The target was a bacterial HNH nuclease domain-containing protein, possibly a single domain of it: MAFSEETIQQVWEKATPVAGNDPAVWRQDQCKAWIGRRFYGNRNSEYGWEIDHIVPVSKGGTDNLSNLRPLQWDNNASRQNDRLVCKITASGTHNTEK

The starting design was an 80-residue minibinder: MKKEEADNEFRALYSKAYESAKNEKDFYKKAFDAAWEVAKKYNPEKAEEFRKELEERISEALEKGELFDILLRIVEDVLK

A model of the two together, with the target as the first chain:
Amino acid sequence: MAFSEETIQQVWEKATPVAGNDPAVWRQDQCKAWIGRRFYGNRNSEYGWEIDHIVPVSKGGTDNLSNLRPLQWDNNASRQNDRLVCKITASGTHNTEK
Amino acid sequence: MKKEEADNEFRALYSKAYESAKNEKDFYKKAFDAAWEVAKKYNPEKAEEFRKELEERISEALEKGELFDILLRIVEDVLK
């Protein structure tokens, strides 16, 4: 489902700012993986990220902002039994597998 | 570490390019210039070789959304 640019920006703003990094450009997801604002929907970059439904749509989750979180794309793909499994995390300026 | 310092410098300049760019073309030019400036600072001779490579590949990198990753790799490679 396509999200509006307003929703994408609001979800981005839920990601964790990191001291010394411009929060308009660089943040970390819940797994502490680097994500870059411009890389929304970009699975060709290690900094690519997607919007995840905390409660899946198949289980009645809505598109309310409270139900949306930003995840690095490989972390987003790593859900197991509706649980987030943090596969990717920051190492220096790069991401690495845990 | 010189690699981490170079990476952080590039990321900072990339962020300024993102914030200041007027459009997508202007952003890519500024991002390229940022990587170039960092590469020249750390290894000007090797940076010249990489400039030619990047100019040949920039259209492909833009189409695939790989520009930052390619530029970061170049910045890191000048330290090898």
């Amino acid at each position: 489902m396509a999200f509006s640019e307003e929703t994408i920006q609001q979800v981005w703003e839920k990601a964790t700012p990191v001291a010394g990094n411009d929060p308009a450009v660089w943040r970390q997801d819940q797994c502490k993986a680097w994500i870059g604002r411009r890389f929304y929907g970009n699975r060709n970059s290690e900094y690519g990220w997607e919007i995840d439904h905390i409660v899946p749509v198949s289980k009645g989750g809505t598109d309310n902002l409270s139900n949306l979180r930003p995840l690095q794309w490989d972390n987003n793909a790593s859900r197991q039994n509706d649980r987030l499994v943090c596969k990717i995390t920051a190492s220096g300026t790069h991401n690495t597998e845990k | 570490m010189k690699k981490e310092e170079a990476d952080n410098e590039f990321r900072a300049l990339y962020s300024k390019a993102y914030e200041s760019a007027k459009n997508e073309k202007d952003f890519y030019k500024k991002a390229f210039d940022a990587a170039w400036e960092v590469a020249k600072k750390y290894n000007p001779e090797k940076a010249e070789e990489f400039r030619k490579e990047l100019e040949e590949r920039i259209s492909e990198a833009l189409e695939k959304g790989e520009l930052f990753d390619i530029l970061l790799r170049i910045v890191e490679d000048v330290l090898k």

The site consisted mostly of target loops: N21, D22, A24 and V25 in one stretch, R37, R38, F39, N42 and N44 through Y47 in another, and T93 near the C-terminus. Strands contributed W26, W34 and H94. The binder, built from four helices, therefore faced a mixture of aromatic, polar and charged groups.

Nothing here was measured in an assay: the structures and all effects on binding were a model's predictions. Each variant was made from the best design up to that point, called the reference, and compared with it.

## Variant 1: position 24

The first mutation was E to D at position 24 in binder helix 2, where the glutamate formed a salt bridge with target R38. Predicted affinity fell. No reliable bound structure emerged, but aspartate is one methylene shorter and probably had more trouble reaching the arginine to make that bridge.

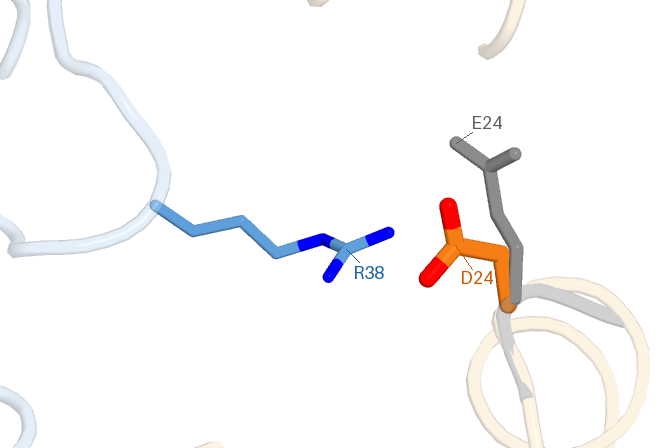
E to D at position 24 beside target R38, overlaid on the reference pose, with the old side chain gray, the new one orange and the target's residues blue. In every panel, a dashed line is a polar contact in that particular model; the discussion ignores those that don't recur across predictions.

## Variant 2: position 76

In helix 4, E to A at position 76 replaced a residue that hydrogen-bonded to target H94. The result was a large predicted loss, and the binder's placement became uncertain. Alanine's methyl group cannot accept a hydrogen bond, so a polar anchor was likely lost.

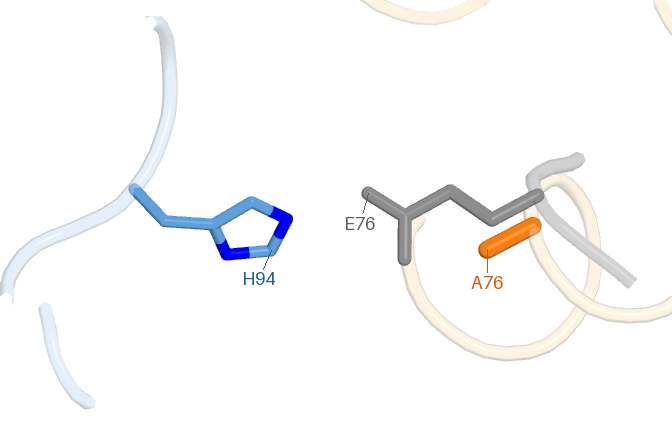
E to A at position 76 with target H94, overlaid on the reference pose.

## Variant 3: position 14

Y to S at position 14 changed a helix 1 residue that lay against target V25, W26 and F39. This variant was expected to be a much weaker binder, and its contacts could not be assigned reliably. Serine keeps a hydroxyl but has no ring, which presumably left that hydrophobic patch poorly covered.

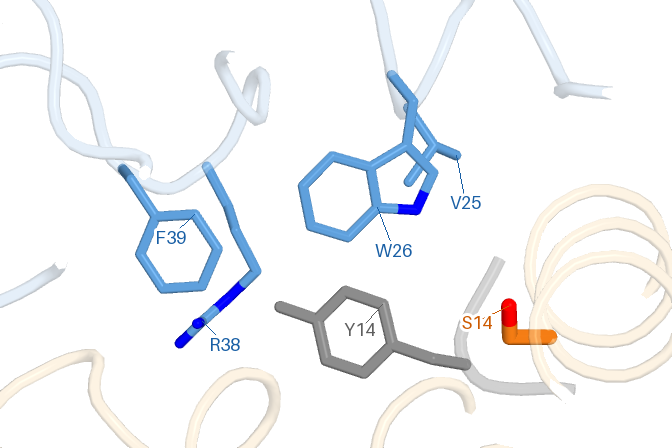
Y to S at position 14 among target V25, W26, R38 and F39.

## Variant 4: position 7

Binder D7, in helix 1, rested against target T93 and hydrogen-bonded to it. With D to Y at position 7, predicted affinity fell sharply. The model found no convincing arrangement for the complex. A bulky ring may have been unable to reproduce the close polar contact of the compact aspartate.

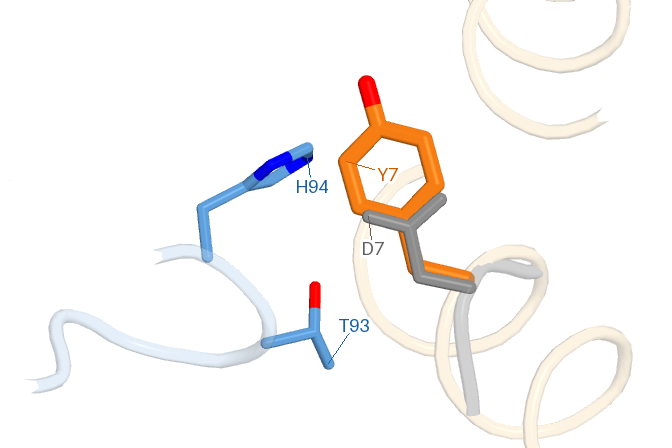
D to Y at position 7 near target T93 and H94, overlaid on the reference pose.

## Variant 5: position 8

N to S at position 8 shortened a helix 1 residue that only grazed target T93. The mutation was predicted to impair binding, and it left the docking uncertain. So marginal a contact did not readily explain the loss.

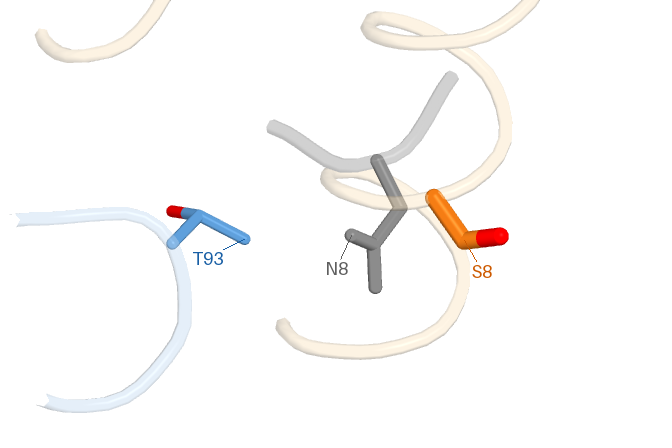
N to S at position 8 next to target T93.

## Variant 6: position 27

In helix 2, F to L at position 27 swapped an aromatic residue lying against target R38 for a smaller aliphatic one. Predicted affinity rose substantially, and this variant became the reference. L27 still contacted R38, while binder E24 now packed against the arginine as well as forming its salt bridge. Leucine may have let helix 2 fit more snugly around R38, whose long aliphatic stem offers a surface for nonpolar contact.

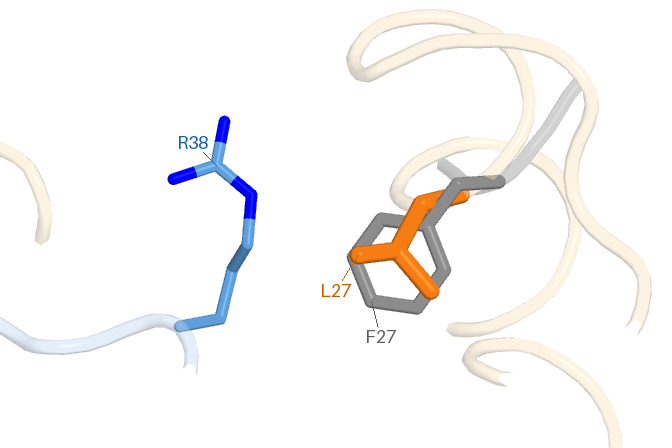
F to L at position 27 beside target R38.

## Variant 7: position 24

E to D at position 24 was tried again with L27 present, where the glutamate both packed against target R38 and paired with its charge. A large predicted loss followed. D24 kept the salt bridge but lost the packing, suggesting that in this arrangement the length of the side chain mattered as well as its charge.

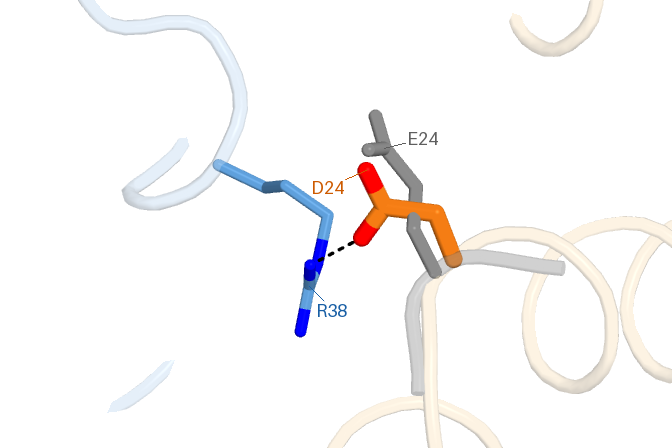
E to D at position 24, shown with target R38.

## Variant 8: position 8

N to W at position 8 put a large indole where asparagine had lightly brushed target T93. The variant was expected to be a weaker binder. W8 lay against target W34, G92 and T93, and binder E19 and E66 gained contact with target D22 and N44, respectively. However, binder Y18 lost its packing against target R37, as did binder L72 against target Y47. Accommodating the ring may have shifted the binder at a cost that outweighed the added contact.

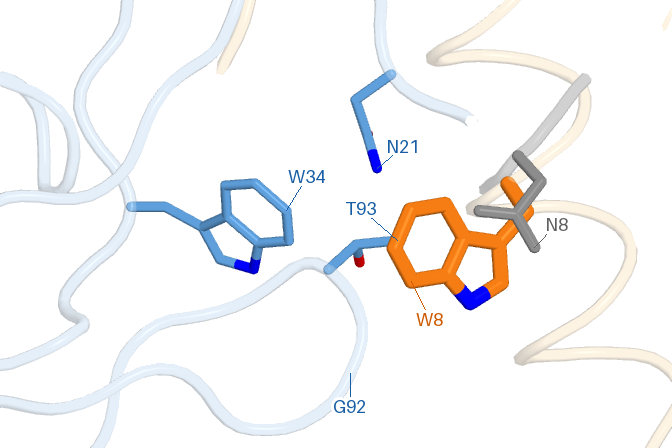
N to W at position 8 among target N21, W34, G92 and T93.

## Variant 9: position 64

Binder K64, at the end of helix 3, made a backbone hydrogen bond to target N44. K to M at position 64 was predicted to impair binding severely. M64 only skimmed target R38 and F39, and binder E63 bonded to N44 instead. Binder G65 lost its backbone bond to target N42, and binder E24 its packing against R38. The side chain apparently influenced how this whole turn sat on the target.

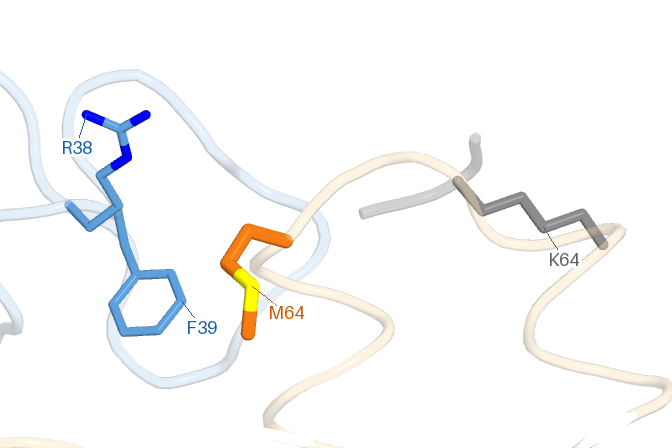
K to M at position 64 near target R38 and F39, with the old binder overlaid on the new pose.

## Variant 10: position 69

D to R at position 69 reversed a charge in helix 4. The aspartate had packed against target S45 and hydrogen-bonded to both S45 and the backbone of target E46, despite lying near E46's negative charge. Predicted affinity dropped steeply, with no dependable model of the complex. Any relief of repulsion was probably outweighed by replacing a short hydrogen-bond acceptor with a long donor.

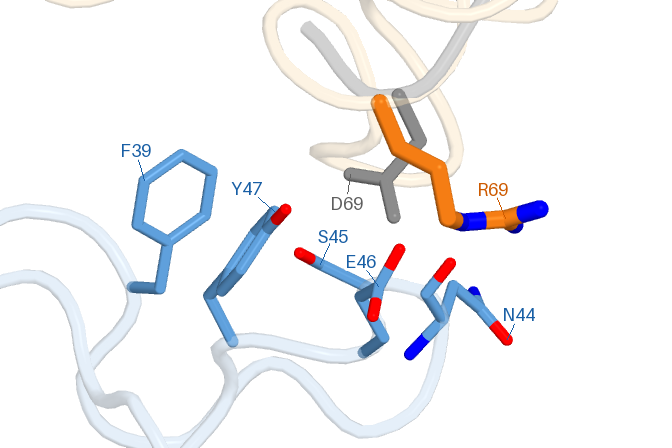
D to R at position 69 with target F39, N44, S45, E46 and Y47, overlaid on the reference pose.

## Variant 11: position 65

G to A at position 65 added a methyl group in the loop between helices 3 and 4, where the glycine backbone bonded to target N42. This brought a large predicted loss. A65 merely brushed target N44, and the backbone bonds from binder positions 64 and 65 disappeared, although binder E66 gained contact with target F39 and N42, including a hydrogen bond to the latter. Glycine allows backbone angles that are costly for alanine, and the turn may have relied on them.

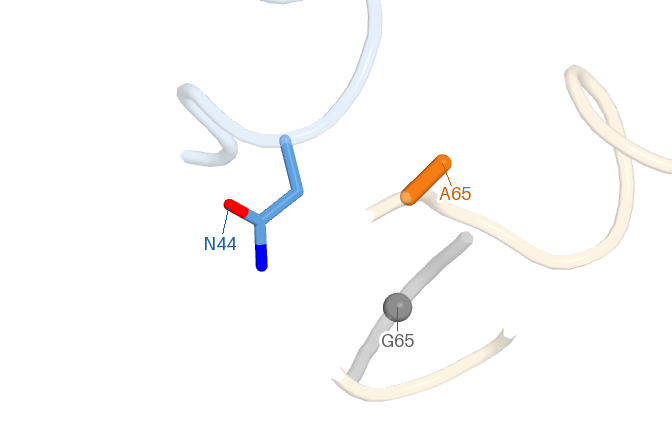
G to A at position 65 near target N44, with the old binder overlaid on the new pose.

## Variant 12: position 15

In helix 1, S15 sat against target V25 and hydrogen-bonded to target W26. S to W at position 15 gave a design expected to be a far weaker binder, which the model could not place with confidence. Tryptophan was likely too large for the space, and it lacked serine's hydroxyl.

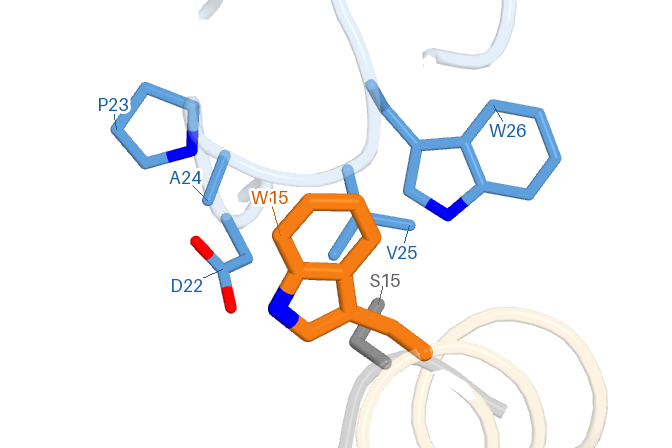
S to W at position 15 beside target D22 through W26, overlaid on the reference pose.

## Variant 13: position 19

E to F at position 19 removed a helix 1 carboxylate that lay near the similarly charged target D22. Predicted affinity fell by a wide margin. F19 packed against target D22, A24 and V25, but binder Y18 and E24 lost their packing against target R37 and R38, respectively. The new contact may have drawn the binder away from those arginines.

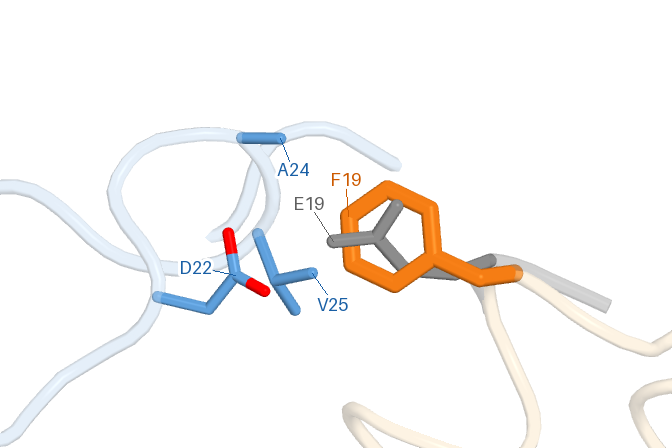
E to F at position 19 with target D22, A24 and V25.

## Variant 14: position 11

R to L at position 11 changed a helix 1 residue that lay against target W26, W34 and T93 and hydrogen-bonded to target N21 and the T93 backbone. The predicted loss was large, and the binding mode was left unresolved. Leucine is hydrophobic enough for tryptophan neighbors, but it probably fell short in reach, and its side chain cannot form hydrogen bonds.

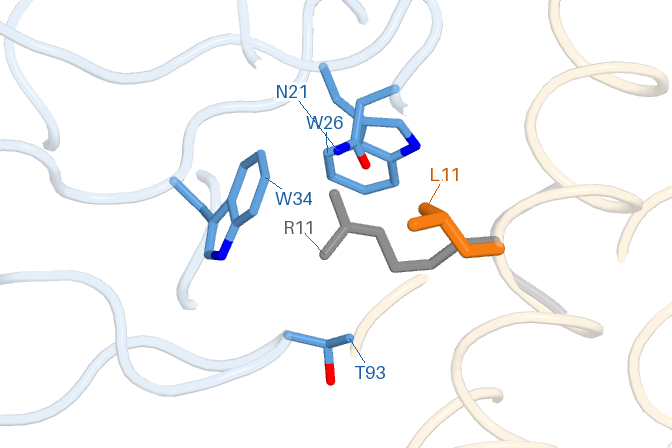
R to L at position 11 among target N21, W26, W34 and T93, overlaid on the reference pose.

## Variant 15: position 11

R to Q at position 11 put a neutral amide in place of the same arginine, amid target N21, W26, W34 and T93. It was predicted to impair binding greatly, again without a trustworthy structure. Taken with the leucine result, this suggested that the site favored arginine's combination of length, hydrogen-bond donors and a positive charge, which can interact well with aromatic rings.

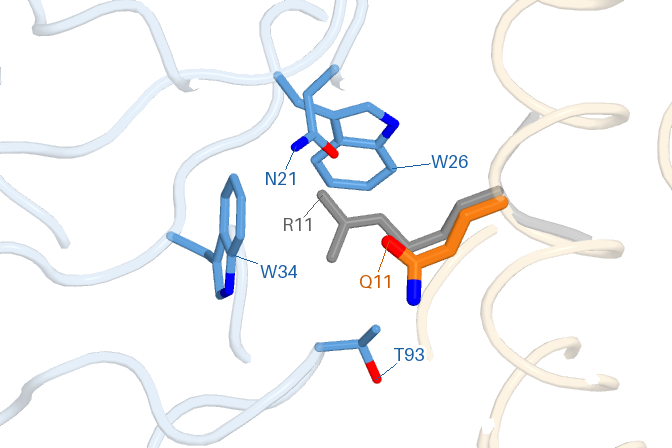
R to Q at position 11 with target N21, W26, W34 and T93, overlaid on the reference pose.

## Variant 16: position 28

Y to D at position 28 replaced a helix 2 tyrosine that had no consistent contact with the target. The mutation was predicted to improve binding and joined L27 in the new reference. D28 formed a salt bridge with target R38, the likely source of the gain. Binder E24 gave up its own packing and salt bridge there and was left with a backbone hydrogen bond, so the arginine had effectively changed partners.

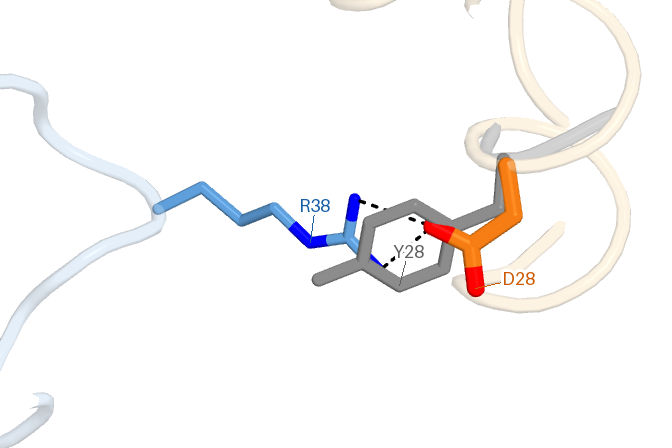
Y to D at position 28 beside target R38.

## Variant 17: position 24

E to D at position 24 was now made alongside L27 and D28, with the glutamate holding target R38 through a backbone hydrogen bond. Predicted affinity was essentially unchanged, and the reference kept E24. D24 made only glancing contact with R38. With D28 supplying the salt bridge, side-chain length at position 24 probably mattered less than before.

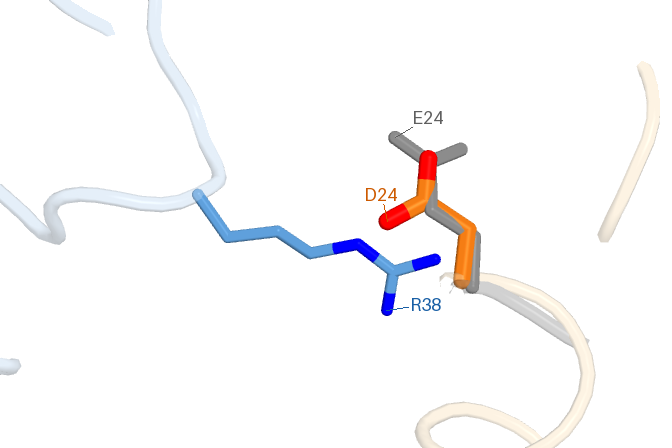
E to D at position 24 next to target R38.

## The final design and what the predictions favored

The best design was variant 16, which carried F to L at position 27 and Y to D at position 28. Its interface was modeled with confidence, and it was expected to be a much stronger binder than the starting design.

Its sequence was: MKKEEADNEFRALYSKAYESAKNEKDLDKKAFDAAWEVAKKYNPEKAEEFRKELEERISEALEKGELFDILLRIVEDVLK

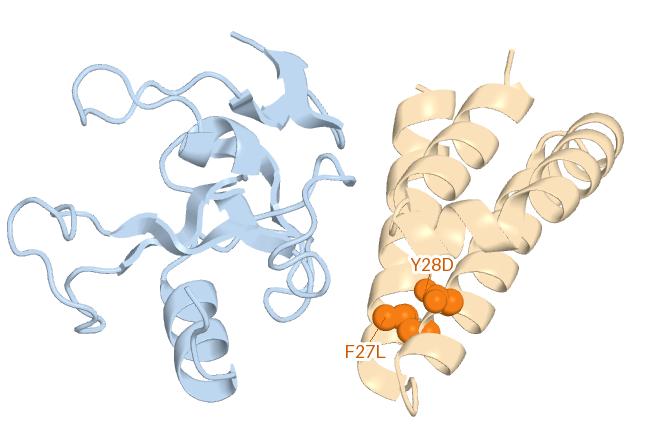
The whole final complex, with the target pale blue, the binder pale orange and the side chains that differ from the start as orange spheres.

Along binder helix 1, the predictions favored a compact acid, D7, against target T93; an arginine, R11, reaching target N21, W26 and W34; and an aromatic Y14 with a small polar S15 against target V25 and W26. In helix 4, they favored hydrogen-bond acceptors, with D69 at target S45 and E46, and E76 at target H94. The binder's turn did best with K64 and G65, whose backbones bonded to target N44 and N42. Binder Y18, F68 and L72 supplied further packing but were never mutated.

Both predicted gains came around target R38, which favored leucine over phenylalanine at binder position 27 and an acid able to reach its charge. Glutamate was preferred to aspartate at position 24 until D28 took over that role.

The predictions argued against trimming the anchoring side chains, altering the turn, or placing large aromatics at binder positions 7, 8, 15 and 19. Neither replacement of an acid near a target acid, at binder positions 19 and 69, paid off. New contacts were worth pursuing only where the rest of the interface could largely stay in place.